The target is a glycoside hydrolase family 95-like protein from an unclassified Flavobacterium, possibly a single domain of it: MLLQSNGNNSVIRFLPALPTNTDWSEGNVKGIRARNGFEVNFDWDNHKLTKAEIISKTGTECYVNLPEGMNVYDANDKKVNVKSAGIDIVMFPTQKGIKYEIK

The starting design is a 94-residue minibinder: DPVNLEINIPGMPEEAKAAFRPFKEAHKEFMADEDDYSEEDFKRFLAAADTLIEQIRNLNISESEKEMYIALIEFLREFMVEEYESWKAEQANQ

Co-folded model of the target and the binder:
């Protein structure tokens, strides 16, 4: 079941592992719109996610499927404290207009 | 402003870039008014995704490259489906 009963707890998810051919050695996607006023960008290198950006358009709480070993950082590159919200899902508050990095 | 979808993959052949253009335009049209999505624009976006997948399948590139592009298109399609369905559920509850 991919949808929540109310949508307020929608979870941003990224691609799983990418195919292992050399044409996927690096790349990015930018400008993905996400629920609750977020814009999402992500980069990959060596066939795996290396960084994501979540831009908060409205300042709402962000729910994201956080890849193992990665953390959320604010606009000052300071680690953001996150709360567990499910298996590999975390929640953190955001400020309107602020970009957060996952790396 | 950031409704313009960008896909940057080194070595992406020109035929693939050309095939992505209508899909990116359909995404832009669907996302033009994030407070009031259009079912017509959403259906056009879904059709654009399906058309793009078929165009990728017909390119003269390796099967591994096709799998890469199709996986990305399917991810983006599902992402937007979840966005539309979540918005629609919210409208039904107002």
């Amino acid at each position: 079941m991919l949808l929540q009963s109310n949508g307020n707890n929608s979870v941003i998810r990224f691609l799983p592992a990418l195919p292992t051919n050399t044409d996927w050695s690096e790349g990015n996607v930018k400008g993905i719109r996400a629920r609750n006023g977020f814009e999402v960008n992500f980069d990959w290198d060596n066939h795996k996610l290396t960084k994501a950006e979540i831009i908060s358009k409205t300042g709402t709480e962000c729910y994201v499927n956080l890849p193992e070993g990665m953390n959320v950082y604010d606009a000052n590159d300071k680690k953001v404290n996150v709360k567990s919200a499910g298996i590999d899902i975390v929640m953190f508050p955001t400020q309107k207009g602020i970009k957060y990095e996952i790396k | 402003d950031p409704v313009n979808l960008e896909i940057n993959i080194p070595g992406m052949p020109e035929e693939a870039k050309a095939a992505f253009r209508p899909f990116k335009e359909a995404h832009k049209e669907f996302m033009a008014d994030e407070d009031d999505y259009s079912e017509e624009d959403f259906k056009r976006f879904l059709a654009a995704a399906d058309t793009l997948i078929e165009q990728i399948r017909n390119l003269n590139i390796s099967e591994s490259e096709k799998e890469m592009y199709i996986a990305l298109i399917e991810f983006l399609r599902e992402f937007m489906v979840e966005e539309y369905e979540s918005w629609k559920a919210e409208q039904a509850n107002q």

The site centres on target strands from Glu26 to Trp44 and the neighbouring loops. The binder pairs its strand 1 with the backbone of Asn28 and Lys30, and lays helix 3 across Trp24, Val29, Ile32 and Phe42 toward Arg35. All structures and outcomes here are computed, and none has been checked by experiment.

Substitutions are always in the binder, while three-letter names refer to the target unless marked otherwise. Each design is built on and compared with the incumbent, the best so far.

The first design changes glutamate 83 to arginine, in helix 3. The glutamate rests on Ala34 and Arg35 and hydrogen-bonds to the Arg35 backbone. The mutant looks like a step backward in the prediction. Arginine still touches Arg35 but loses Ala34 and the hydrogen bond, and its positive charge probably suits this neighbour poorly.

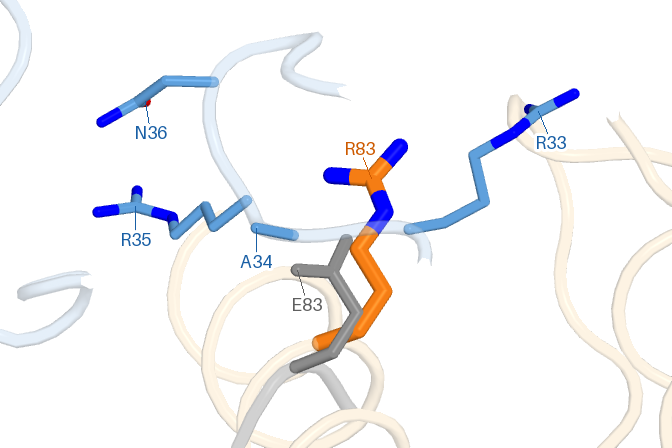
Glutamate 83 to arginine beside Ala34 and Arg35, with the old side chain gray, the new one orange and target residues blue. Throughout, dashed lines are the polar contacts of just the one model drawn; only those that persist from model to model count as bonds in the text.

Next come isoleucine 7 to serine and glutamate 34 to proline. The strand isoleucine grazes Asn28 and Val29, and the loop glutamate forms a salt bridge with Arg33. One would expect this variant to bind much more weakly than the incumbent. Proline meets Arg33 without the salt bridge, and serine still only grazes the target. Both residues may unsettle the binder's local fold.

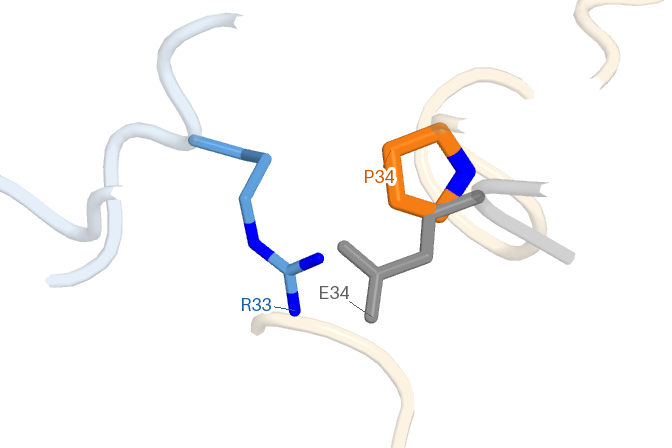
Glutamate 34 to proline, shown with Arg33.

Valine 3 to alanine is paired with leucine 72 to tyrosine. The loop valine touches Arg33, and the helix 3 leucine sits against Trp24 and Val29. Given these, the binder is predicted to bind far worse. Alanine contacts Gly31 and Arg33, while tyrosine trades the leucine's partners for Leu18 and a hydrogen bond to Trp44. The ring may be too large for the original spot, though alanine could contribute.

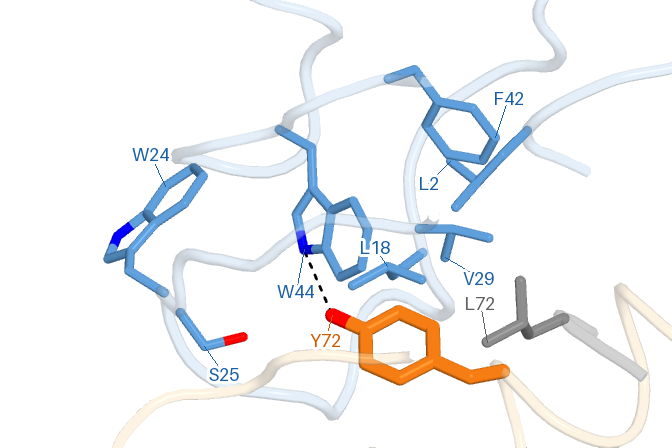
Leucine 72 to tyrosine among Leu18, Trp24, Val29 and Trp44.

Another design combines glutamate 6 to lysine, isoleucine 9 to valine and phenylalanine 75 to histidine. Position 6 pairs with the Lys30 backbone, isoleucine 9 touches Trp44, and the helix 3 phenylalanine lies against Arg13, Phe14, Leu15 and Phe42. As modelled, this is a setback. The pose shifts, and histidine moves to Ile32 and the Arg33 backbone, while the other positions keep their partners. Leaving the largely hydrophobic Phe42 patch is a plausible cost.

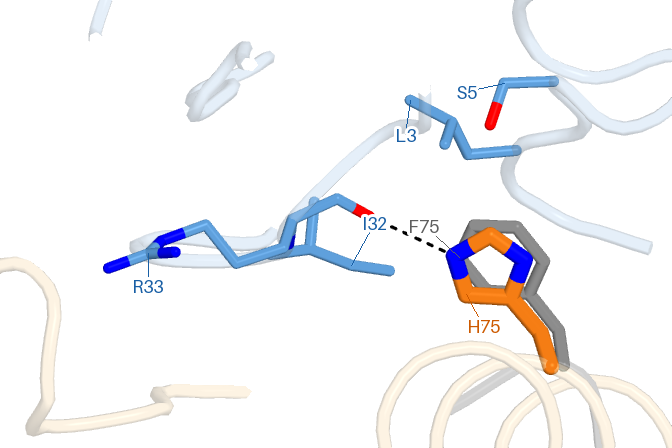
Phenylalanine 75 to histidine near Ile32 and Arg33, with the old binder laid onto the new pose.

Leucine 5 to aspartate comes with isoleucine 9 to valine, again at the Trp44 contact. The loop leucine skims Val29 through Ile32. Much weaker binding is expected, and the prediction finds no reliable placement for the binder. A charge near those hydrophobic residues may be costly, but there are no contacts to confirm it.

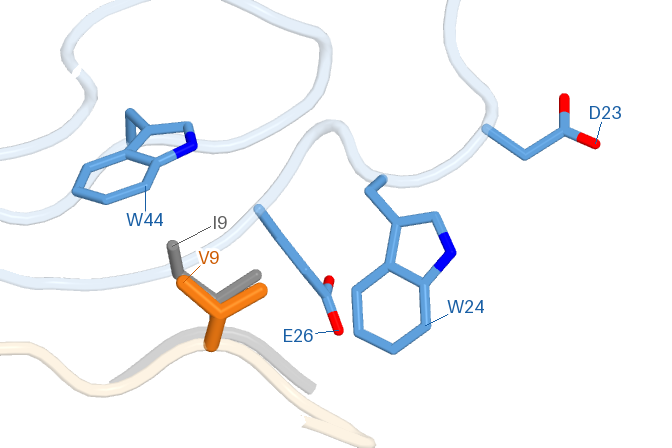
Isoleucine 9 to valine, shown with Trp24 and Trp44.

Leucine 72 to tryptophan, alone, alters the contact with Trp24 and Val29. The binder is predicted to bind far worse, with no dependable docked arrangement. Together with the tyrosine design, this suggests too little room for a large aromatic ring.

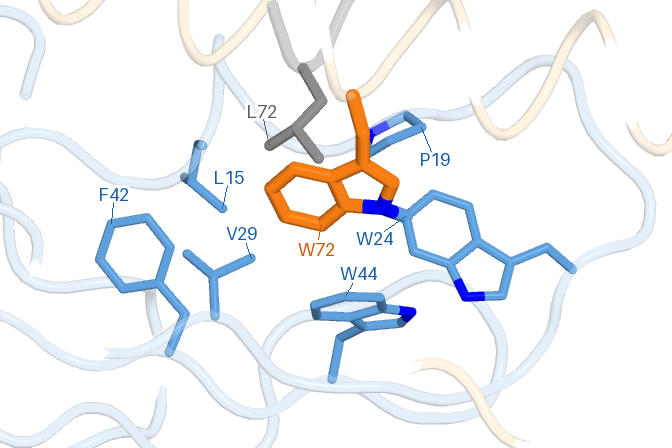
Leucine 72 to tryptophan near Trp24, Val29, Phe42 and Trp44.

The next design has leucine 5 to isoleucine, glutamate 85 to glutamine and serine 86 to arginine. The leucine skims Val29 through Ile32, the glutamate has no lasting partner, and the serine touches Arg35. The computed result is a step down. Isoleucine no longer reaches Ile32, glutamine stays free, and arginine leaves Arg35, only brushing Asn36. Repulsion between the arginines may be involved.

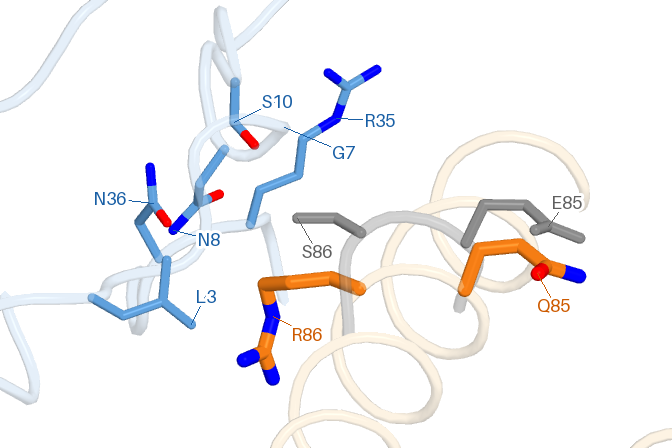
Serine 86 to arginine and glutamate 85 to glutamine, shown with Arg35 and Asn36.

Serine 64 to glycine removes a helix 3 side chain that brushes Asn21. One would expect tighter binding, and this becomes the incumbent. Glycine only grazes Thr22. Elsewhere, binder Asp1 gains salt bridges with Arg33 and Lys57, and binder Pro2 hydrogen-bonds to Arg33. The local contacts do not explain the gain.

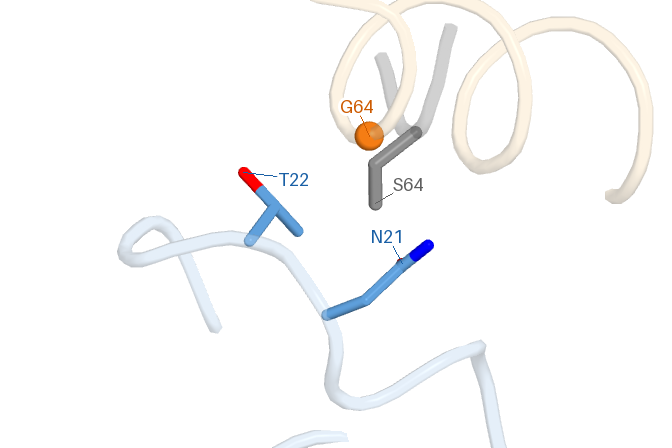
Serine 64 to glycine beside Asn21 and Thr22.

Glutamate 34 to valine and glutamate 83 to glutamine alter, respectively, the Arg33 salt bridge and the contact with Ala34 and Arg35. The binder is predicted to bind better, and both are carried forward. Valine settles against Asn36 and Gly37, and glutamine keeps the glutamate's contacts, including the backbone hydrogen bond. Binder His27 gains Ile32, while the new bonds from binder Asp1 and Pro2 disappear. Apparently neither position needs a negative charge.

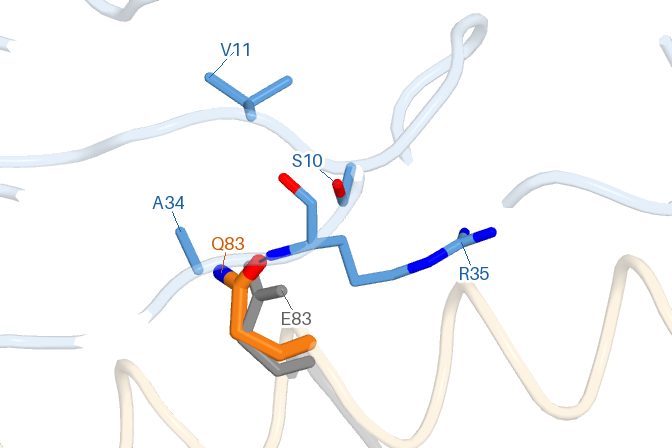
Glutamate 83 to glutamine beside Ala34 and Arg35.

Lysine 28 to glutamate accompanies glutamate 82 to asparagine. The helix 1 lysine has no regular contact, while glutamate 82 bonds to the Val11 backbone and forms a salt bridge with Arg13. In the prediction this looks like a wash, so the incumbent stays. Asparagine loses both bonds, and the new glutamate merely brushes Arg33. Those bonds may be worth little, or the substitutions may offset each other.

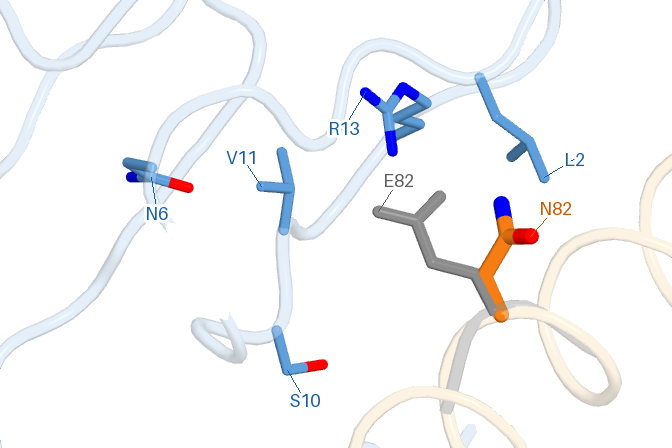
Glutamate 82 to asparagine near Val11 and Arg13.

Asparagine 4 to tryptophan, phenylalanine 79 to tyrosine and tryptophan 87 to glutamine come together. The asparagine grazes Lys30 and Gly31, the phenylalanine covers Ile32 and Ala34, and the tryptophan lies on Arg35. Expected binding is much weaker. The new tryptophan meets Arg33, tyrosine adds Ile12 and Arg13, and glutamine keeps Arg35. Binder Leu5 and His27 both lose Ile32, which may outweigh the additions, though no single substitution can be blamed.

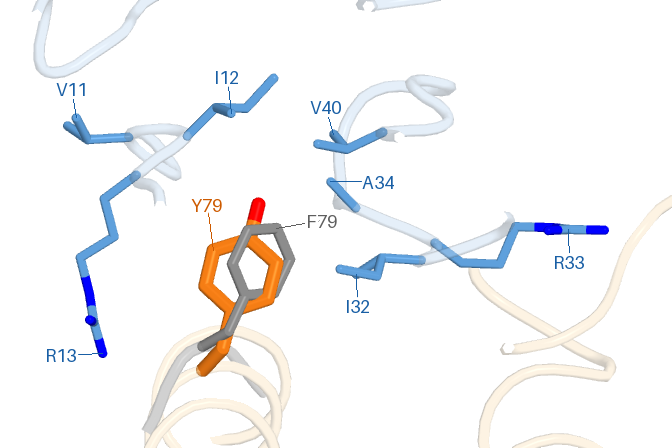
Phenylalanine 79 to tyrosine among Ile12, Arg13, Ile32 and Ala34.

Glutamate 6 to aspartate shortens the strand residue paired with Lys30. The binder is predicted to bind no differently, and the incumbent stays. The pairing persists, presumably because it uses only backbone atoms.

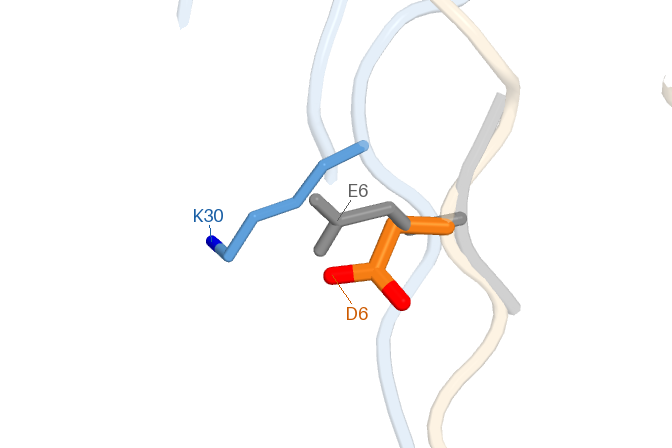
Glutamate 6 to aspartate beside Lys30.

Glutamine 83 to tryptophan replaces the residue that touches Ala34 and bonds to the Arg35 backbone. Computationally, this is a large step backward. Tryptophan gives up both partners for Arg33, and binder Leu5 and His27 lose Ile32. As with arginine, a larger side chain seems unable to keep the hydrogen bond.

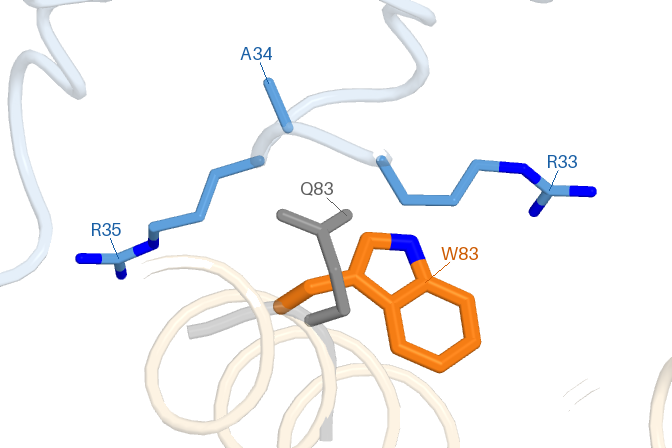
Glutamine 83 to tryptophan near Arg33, Ala34 and Arg35, with the old binder laid onto the new pose.

Glutamate 6 to arginine, at the Lys30 pairing, is combined with tyrosine 37 to phenylalanine, a loop residue resting on Arg35. One would expect about equally tight binding, so neither is kept. Both contacts survive, and arginine also leans on Lys30, although binder Asp35 loses its salt bridge with Arg35. Charge at position 6 appears to matter little.

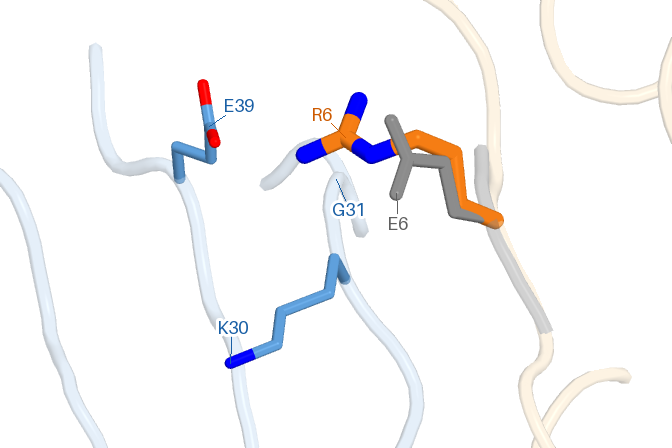
Glutamate 6 to arginine, shown with Lys30, Gly31 and Glu39.

Helix 3 then receives glutamate 65 to arginine, methionine 68 to alanine and phenylalanine 75 to tyrosine. The glutamate has no persistent contact, the methionine touches Trp24, and the phenylalanine lies against Arg13 through Pro16 and Phe42. The binder is predicted to bind better, making this the incumbent. Tyrosine keeps most of that patch and hydrogen-bonds to the Arg13 backbone. Alanine retains Trp24, arginine meets Asp23, and binder Ser62 and Gly64 also bond to Asp23. Less bulk and a complementary charge may let the helix sit closer, but the credit cannot be divided.

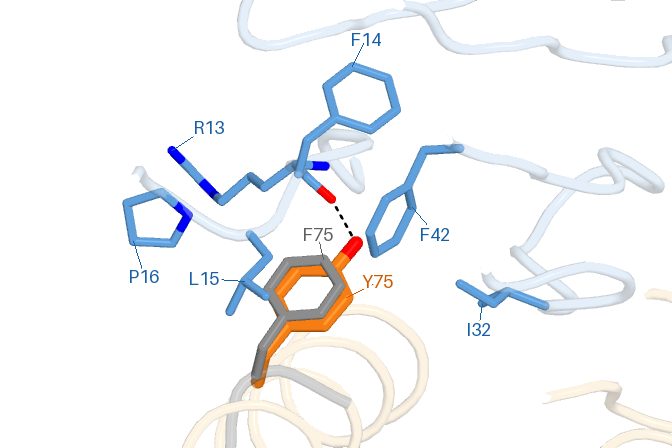
Phenylalanine 75 to tyrosine among Arg13, Phe14, Leu15 and Phe42.

Lysine 88 to leucine and alanine 89 to valine lie late in helix 3, where the lysine has no steady partner and the alanine grazes Gly7 and Asn8. Predicted binding is essentially unchanged, and the incumbent stays. The new residues engage no more than the old, probably because they sit at the interface's edge.

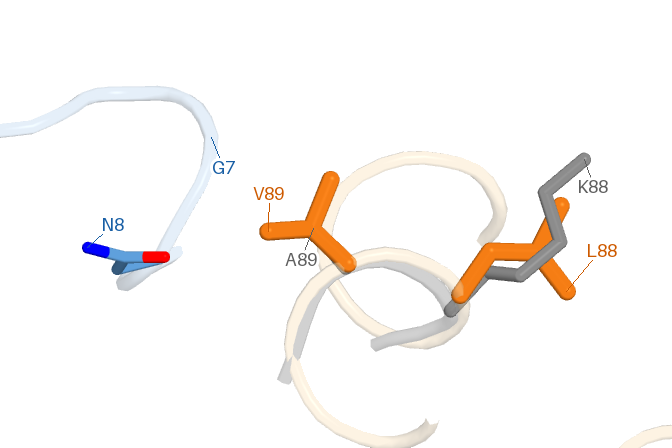
Alanine 89 to valine and lysine 88 to leucine, shown with Gly7 and Asn8.

The best design overall carries binder Val34, Gly64, Arg65, Ala68, Tyr75 and Gln83. It has a confidently modelled interface and is predicted to bind far better than the start.

Its sequence is: DPVNLEINIPGMPEEAKAAFRPFKEAHKEFMADVDDYSEEDFKRFLAAADTLIEQIRNLNISEGRKEAYIALIEYLREFMVEQYESWKAEQANQ

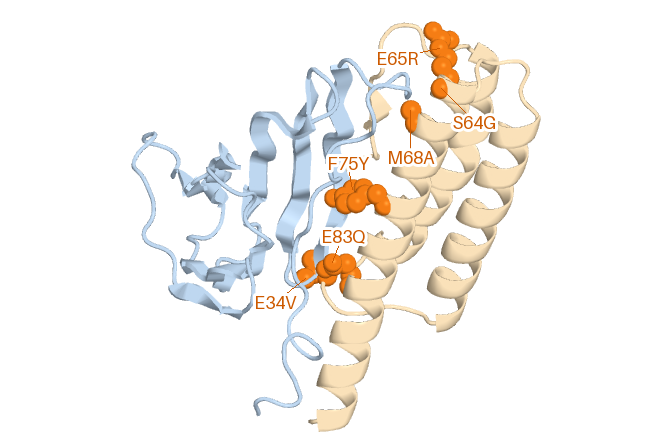
The final complex, with the target pale blue, the binder pale orange and side chains that differ from the start as orange spheres.

The predictions favor a binder that pairs its backbone with Asn28 and Lys30, with a free choice of charge at position 6, and covers the target's hydrophobic face with helix 3. There they favor leucine at 72 against Trp24 and Val29, phenylalanine or tyrosine at 75 against Phe42, and hydrophobic residues at 5, 76 and 79 around Ile32. Position 83 suits glutamine or glutamate bonded to the Arg35 backbone. Near Asp23 and Trp24, glycine at 64 is favored, as is the combination of arginine at 65 and alanine at 68.

The clearest things to avoid are a large aromatic at 72 and arginine or tryptophan at 83. Aspartate at 5, serine at 7, valine at 9, proline at 34, histidine at 75 and arginine at 86 are suspect too, but appear only alongside other substitutions.